Q: This site on acylphosphatase mixes exposed loop backbone, positively charged side chains and hydrophobic ones. How can a binder satisfy the polar groups while shielding the greasy ones from water? The starting point is an 87-residue minibinder.

Target: MSRARAHVVVSGKVQGVYFRSETRDQALALGVTGWIRNRTDGTVEGVFEGDREMVEKLVRWCWQGPPAAEVSNVQVEWQDYTGEFSGFKIAF

Starting binder: NRLLEELIELIIALIKIIKEENLEQKLEDLHILYVVLKELKKEIERDGDSPLNRIMIRIIEEMMKIVKKLIKEVKKEIKEEKRRENQ

Folding the sequences together gives this model.
């Protein structure tokens, strides 16, 4: 199975709505590693690594987000897999 | 020492969260910080018994007490803010 890495920036009403927490829950369920954080510009940023199909599922979930979120855009940059992560973390 | 570096980053995070003015963001960050502190404590416990590890566990326990108190305070502030908006 192929491995993938995605750098993601989520825009909209996405902070203060538990976006990061729910993304971590989804990532853990999918076996996706990486991290997610709030940016000072109001966006949510993350890096997702794992099986390509599972990373693609997590990216699709980001368009939905948690119930209170209003996602206007999900910017994705596909990158080379590094294998540097052992789990999925919320960064402050 | 990786565990110590992680703890230092969480201390810095708590300082930033205390200064946060958006109450909903602050509450979310406090809930997350509590979970992450609890997970780090478990990792340190699995790392073995040492003077440094015992100190780190003590620091984490005090931070968790502070976080729980702040969660209660922020929840109260959110409730009061909503009551004022409804008047």
């Amino acid at each position: 199975m192929s491995r993938a890495r995605a750098h993601v920036v989520v825009s909209g009403k996405v902070q203060g709505v538990y976006f990061r927490s729910e993304t971590r829950d989804q990532a853990l369920a999918l076996g996706v590693t990486g991290w997610i954080r709030n940016r000072t510009d109001g966006t949510v940023e993350g890096v997702f690594e794992g099986d390509r199909e599972m990373v693609e599922k997590l990216v699709r979930w980001c368009w939905q987000g948690p119930p209170a979120a209003e996602v206007s855009n999900v910017q994705v940059e596909w990158q080379d897999y590094t294998g540097e992560f052992s789990g999925f973390k919320i960064a402050f | 020492n990786r565990l110590l570096e992680e703890l230092i980053e969480l201390i810095i995070a708590l300082i930033k969260i205390i200064k946060e003015e958006n109450l909903e963001q602050k509450l979310e960050d406090l809930h997350i910080l509590y979970v992450v502190l609890k997970e780090l404590k478990k990792e340190i416990e699995r790392d073995g018994d040492s003077p440094l590890n015992r100190i780190m566990i003590r620091i984490i326990e005090e931070m968790m007490k502070i976080v729980k108190k702040l969660i209660k305070e922020v929840k109260k502030e959110i409730k009061e803010e909503k009551r004022r908006e409804n008047q």

A: Every structure and outcome here is computed by a prediction model, not measured, and real binding may differ. On the binder's second helix, Glu28 hydrogen-bonds to the backbone of the target's Gly16, Val17 and Tyr18, and both Glu28 and Asp29 form salt bridges with the target's Arg20. The binder's first two helices gather around the target's Phe92.

Q: Rate valine in place of Glu28, with glutamine in place of Leu33.

A: Very harmful, most likely. No reliable binding pose emerges. Valine cannot supply Glu28's hydrogen bonds or salt bridge, and glutamine puts a polar group where leucine lay against the target's Phe92. Either could be responsible.

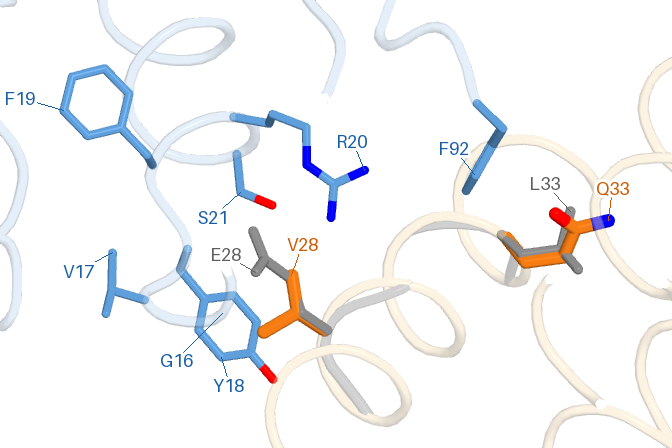
Valine in place of Glu28 and glutamine in place of Leu33, overlaid on the earlier pose, with old side chains gray, new ones orange and target residues, including Tyr18, Arg20 and Phe92, blue. In every panel, a dashed line is a polar contact in that particular model; some don't hold up in repeat predictions, and the text doesn't count them.

Q: What happens to affinity with leucines in place of Gln25 and Glu28?

A: Predicted affinity falls sharply, and the binder cannot be placed with confidence. Gln25 hydrogen-bonds to the target's Gln15 in the starting design, so both changes remove polar links to the same loop.

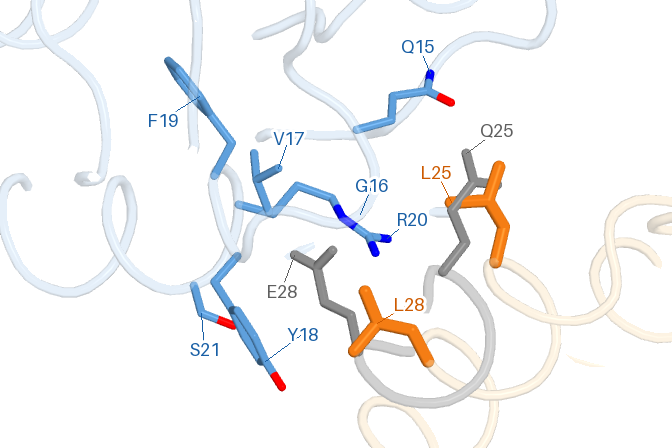
Leucines in place of Gln25 and Glu28, near the target's Gln15, Tyr18 and Arg20.

Q: With valine in place of Ala13, tyrosine in place of Lys16 and glutamine in place of Glu28, do we lose affinity?

A: Yes, a large loss is predicted, with no dependable pose. Glutamine keeps glutamate's size but lacks the charge that suits the target's Arg20. The first-helix changes could matter too: Ala13 touches the target's Phe92, and Lys16 hydrogen-bonds to that residue's backbone.

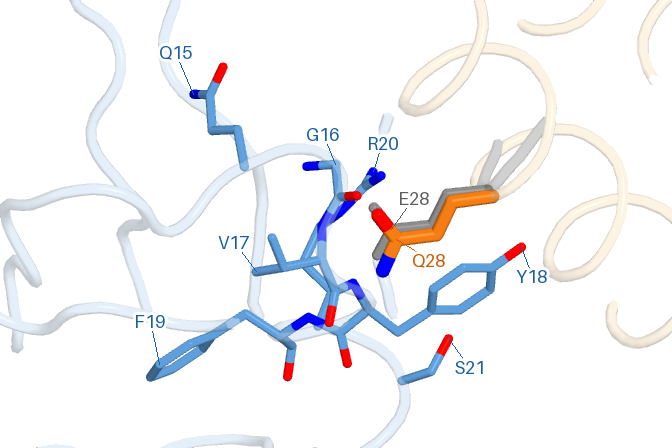
Glutamine in place of Glu28, overlaid on the earlier pose beside the target's Gly16, Tyr18 and Arg20.

Q: Would serine in place of Gln25 and valine in place of Asp29 tighten or loosen the grip?

A: Loosen it greatly, the model predicts, leaving the pose unresolved. Valine cannot replace Asp29's salt bridge with the target's Arg20, and serine may be too short to reach the target's Gln15.

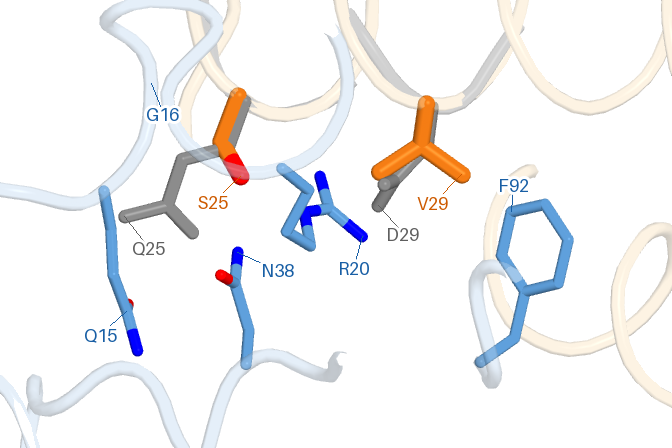
Serine in place of Gln25 and valine in place of Asp29, overlaid on the earlier pose near the target's Gln15, Arg20 and Phe92.

Q: True or false: with phenylalanine in place of Glu24 and isoleucine in place of Gln25, the binder no longer binds as well.

A: False; it is predicted to bind better, and becomes the best design so far. On the second helix, position 24 only grazes the target's Gly16, before and after. Ile25 rests against the target's Gln15 instead of hydrogen-bonding to it. Packing may be worth more here than a bond that competes with water, but neither change is tested alone.

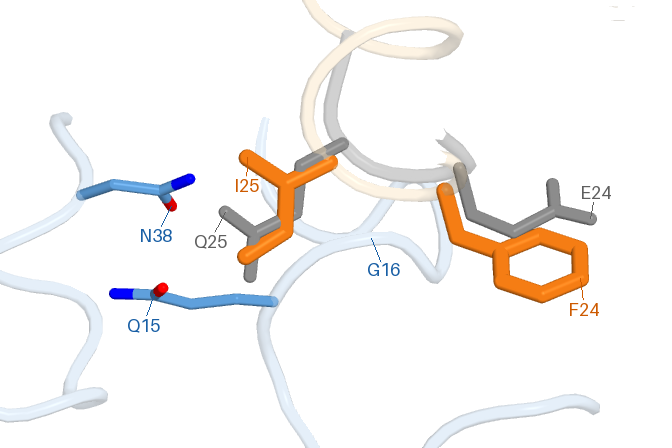
Phenylalanine in place of Glu24 and isoleucine in place of Gln25, by the target's Gln15 and Gly16.

Q: Does a variant with valine in place of Asp29 and glutamine in place of Glu39 bind more tightly or more loosely than that design?

A: Far more loosely, by prediction, with no convincing pose. In the best design so far, Glu39, further along the second helix, pairs with the target's Arg24, as Asp29 does with its Arg20. Removing both charges probably leaves those arginines poorly matched.

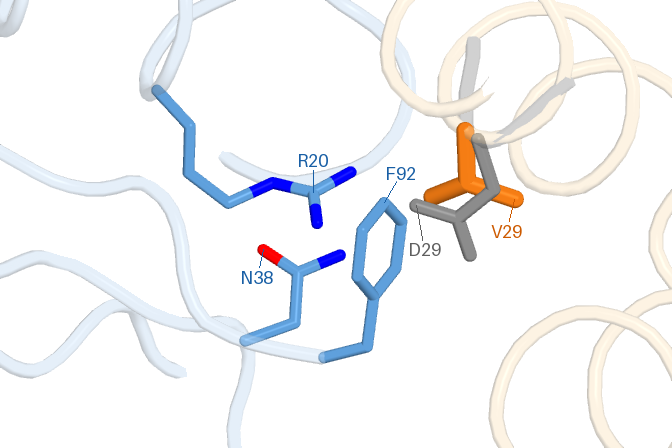
Valine in place of Asp29, overlaid on the earlier pose near the target's Arg20 and Phe92.

Q: Rate serine in place of Ala13, alanine in place of Phe24 and methionine in place of Glu39.

A: Harmful, the prediction says. Ser13 still touches the target's Phe92 and Ala24 settles against its Gly16, but Met39 finds no lasting partner. The lost salt bridge with the target's Arg24 is a plausible cause.

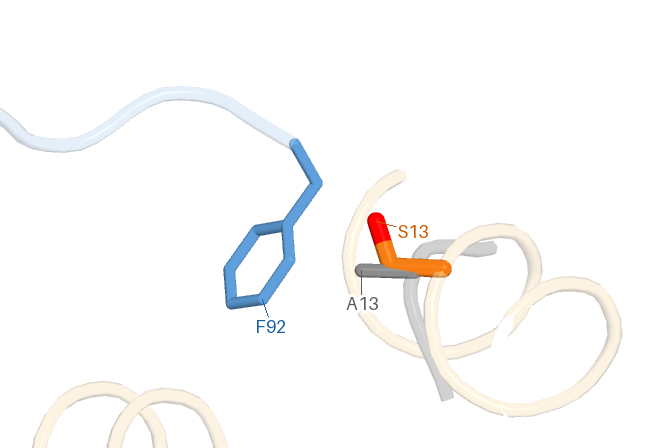
Serine in place of Ala13, beside the target's Phe92.

Q: What happens to affinity with phenylalanine in place of Ile32 and alanine in place of Leu33?

A: Computed affinity drops steeply. Phe32 meets the target's Ile90 and Phe92, as isoleucine did, while Ala33 hardly reaches that phenylalanine. The pair may crowd one spot on the second helix and leave a gap at the next.

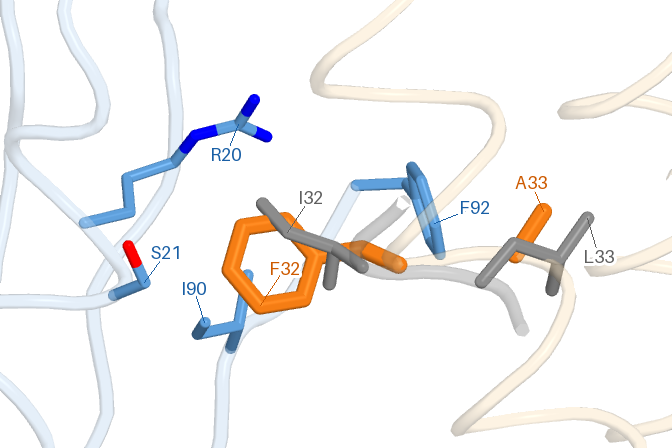
Phenylalanine in place of Ile32 and alanine in place of Leu33, by the target's Ile90 and Phe92.

Q: With isoleucine in place of Glu28 and tyrosine in place of Glu39, do we lose affinity?

A: Yes, modelled affinity falls a long way, and the binder sits differently. Ile28 lies against the target's Lys89, while Tyr39 touches the target's His7 and Val47 and hydrogen-bonds to its Gln79. These contacts apparently cannot make up for the loop hydrogen bonds and arginine pairings.

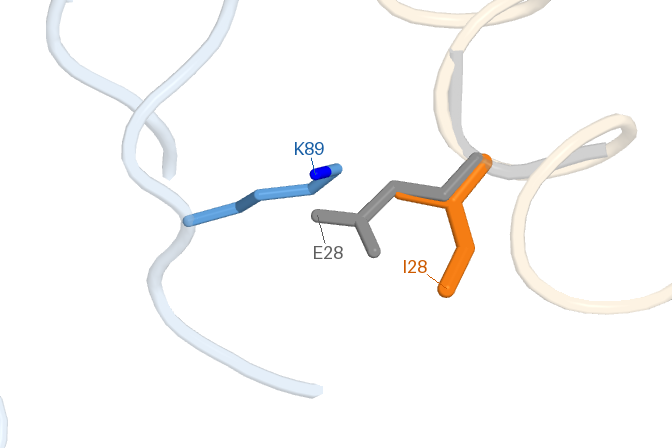
Isoleucine in place of Glu28 near the target's Lys89, with the old binder overlaid on the new pose.

Q: Would glutamine in place of Glu28 and lysine in place of Asp29 tighten or loosen the grip?

A: Loosen it severely, according to the model, which finds no trustworthy pose. The target's Arg20 loses its acidic partners and would face a lysine that probably repels it.

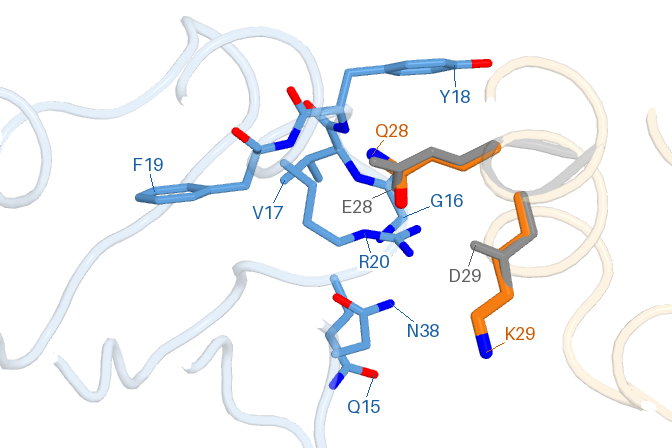
Glutamine in place of Glu28 and lysine in place of Asp29, overlaid on the earlier pose near the target's Tyr18 and Arg20.

Q: True or false: isoleucine in place of Phe24, with glutamate in place of Lys42, weakens binding.

A: False; predicted binding improves, and both changes are carried forward. Ile24 nestles against the target's Gly16, which phenylalanine only brushed. The binder's Lys16 gains packing with the target's Phe92, though Glu28 loses its bond to the target's Val17. Position 42 has no steady contact either way. Closer packing or a more negative charge facing a positive site could explain the gain.

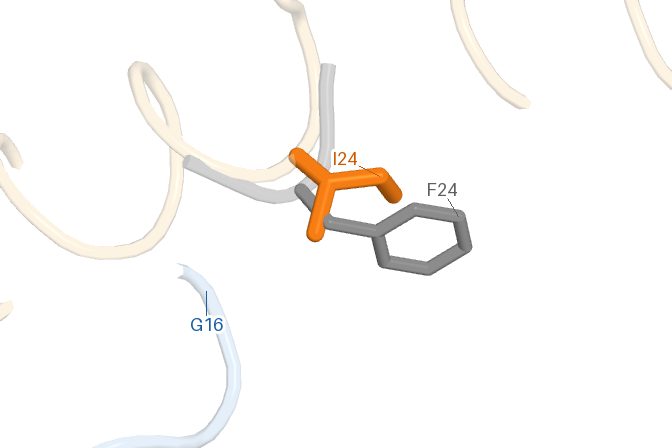
Isoleucine in place of Phe24, beside the target's Gly16.

Q: With valine in place of Ile24, aspartate in place of Glu28 and isoleucine in place of Leu33, is binding tighter or looser?

A: Much looser, in the prediction. Val24 and Asp28 keep their predecessors' contacts, Ile33 presses on the target's Phe92, which Leu33 now only skims, and Ile32 gains contact with the target's Arg20. However, the binder's Lys16 and Asp29 both let go of Phe92, which may contribute.

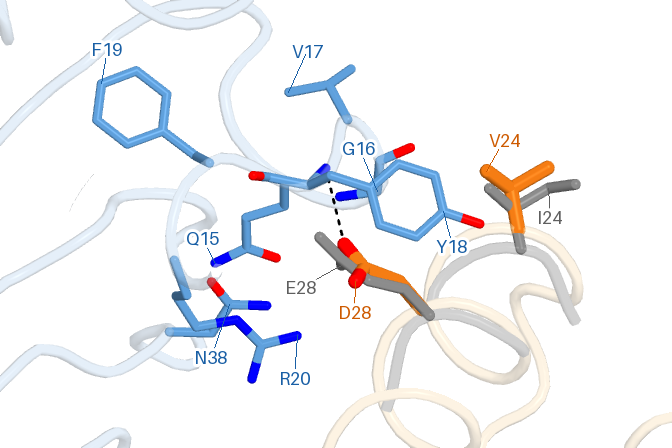
Valine in place of Ile24 and aspartate in place of Glu28, near the target's Gly16, Tyr18 and Arg20.

Q: Rate lysine in place of Glu9, with alanine in place of Val67.

A: Harmful, as modelled. These positions, on the first and third helices, make no stable target contact before or after. The target's Phe92 gains packing from the binder's Leu10 and loses it from Lys16. The contacts do not explain the decline.

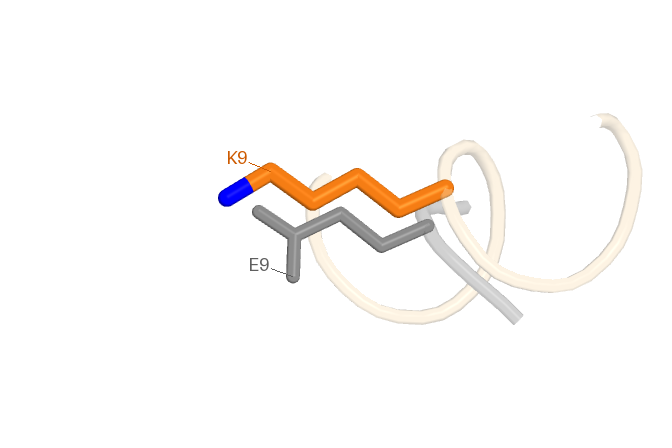
Lysine in place of Glu9, with no target residue close enough to draw.

Q: What happens to affinity with aspartate in place of Glu28 and isoleucine in place of Val35?

A: It is expected to fall heavily. Asp28 keeps the salt bridge but loses the bond to the target's Tyr18 backbone. Ile35 just reaches the target's Arg24, where valine had no steady contact. The binder's Ile32 meets the target's Arg20, while Lys16 and Asp29 stop packing against its Phe92. The shorter acid may seat poorly in these surroundings.

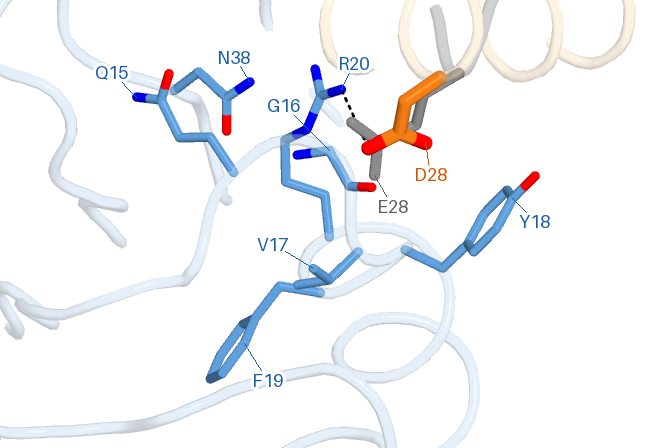
Aspartate in place of Glu28, by the target's Gly16, Tyr18 and Arg20.

Q: With phenylalanine in place of Leu27 and valine in place of Leu33, do we lose affinity?

A: Yes, a great deal of predicted affinity. Position 27 stays at the fringe of the target's Tyr18, and Val33 makes firmer contact with its Phe92. Yet the binder's His31 loses its hydrogen bond to Tyr18, and Lys16 its packing with Phe92, so the cost may be indirect.

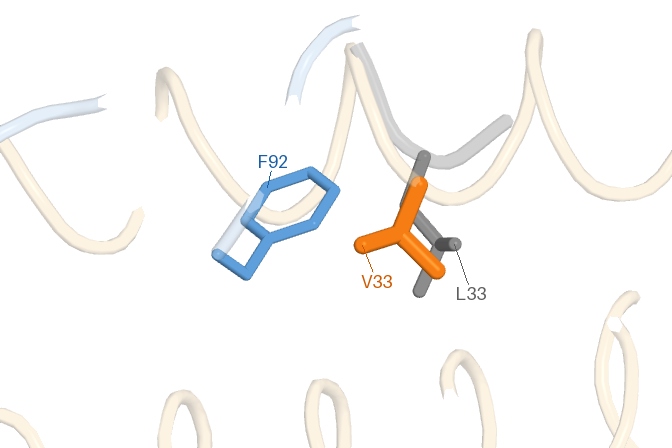
Valine in place of Leu33, beside the target's Phe92.

Q: Would aspartate in place of Glu28, alanine in place of Ile32 and isoleucine in place of Val35 tighten or loosen the grip?

A: Tighten it, the model predicts, and all three changes are kept. Asp28 bonds to the backbone of the target's Gly16, Val17 and Tyr18 and pairs with its Arg20. Ala32 still touches the target's Ile90, now joined by the binder's Ile35 and Val36. Ile35 also leans on the target's Arg24, and His31 on its Tyr18, although binder positions 16, 29 and 32 give up contact with Phe92.

The round with only Asp28 and Ile35 fares far worse, so Ala32 makes the difference in this combination. Its small side chain probably lets the helix settle where the shorter acid and Ile35 both fit.

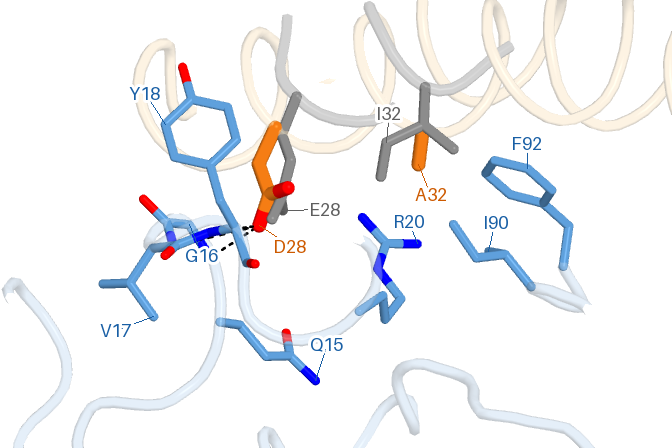
Aspartate in place of Glu28 and alanine in place of Ile32, near the target's Tyr18, Arg20, Ile90 and Phe92.

Q: Which design is best overall?

A: That last one, predicted to bind far better than the start. It carries Ile24, Ile25, Asp28, Ala32, Ile35 and Glu42.

Final binder: NRLLEELIELIIALIKIIKEENLIIKLDDLHALYIVLKELKEEIERDGDSPLNRIMIRIIEEMMKIVKKLIKEVKKEIKEEKRRENQ

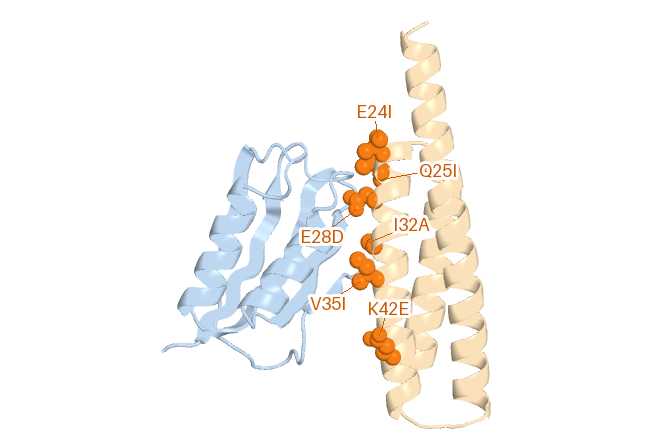
The final complex, with the target pale blue, the binder pale orange and side chains that differ from the start as orange spheres.

Q: What does this target want from a binder?

A: The predictions favor acids along the binder's second helix: at 28 for the target's loop backbone and Arg20, at 29 for that same arginine, and at 39 for its Arg24. The final binder's Glu43 also pairs with the target's Lys89.

Around these, they favor fitted nonpolar side chains. Isoleucines at binder positions 24 and 25 meet the target's Gly16 and Gln15, while Ala32, Ile35 and Val36 cover its Ile90. The binder's Ala13, Ile17, Leu33 and Val36 surround the target's Phe92, and the ring of His31 lies against its Tyr18.

They disfavor removing those acids or replacing Leu33, though each such change comes with others. Size is best judged in combination: aspartate at 28 is favored only in the design that also has a small residue at 32.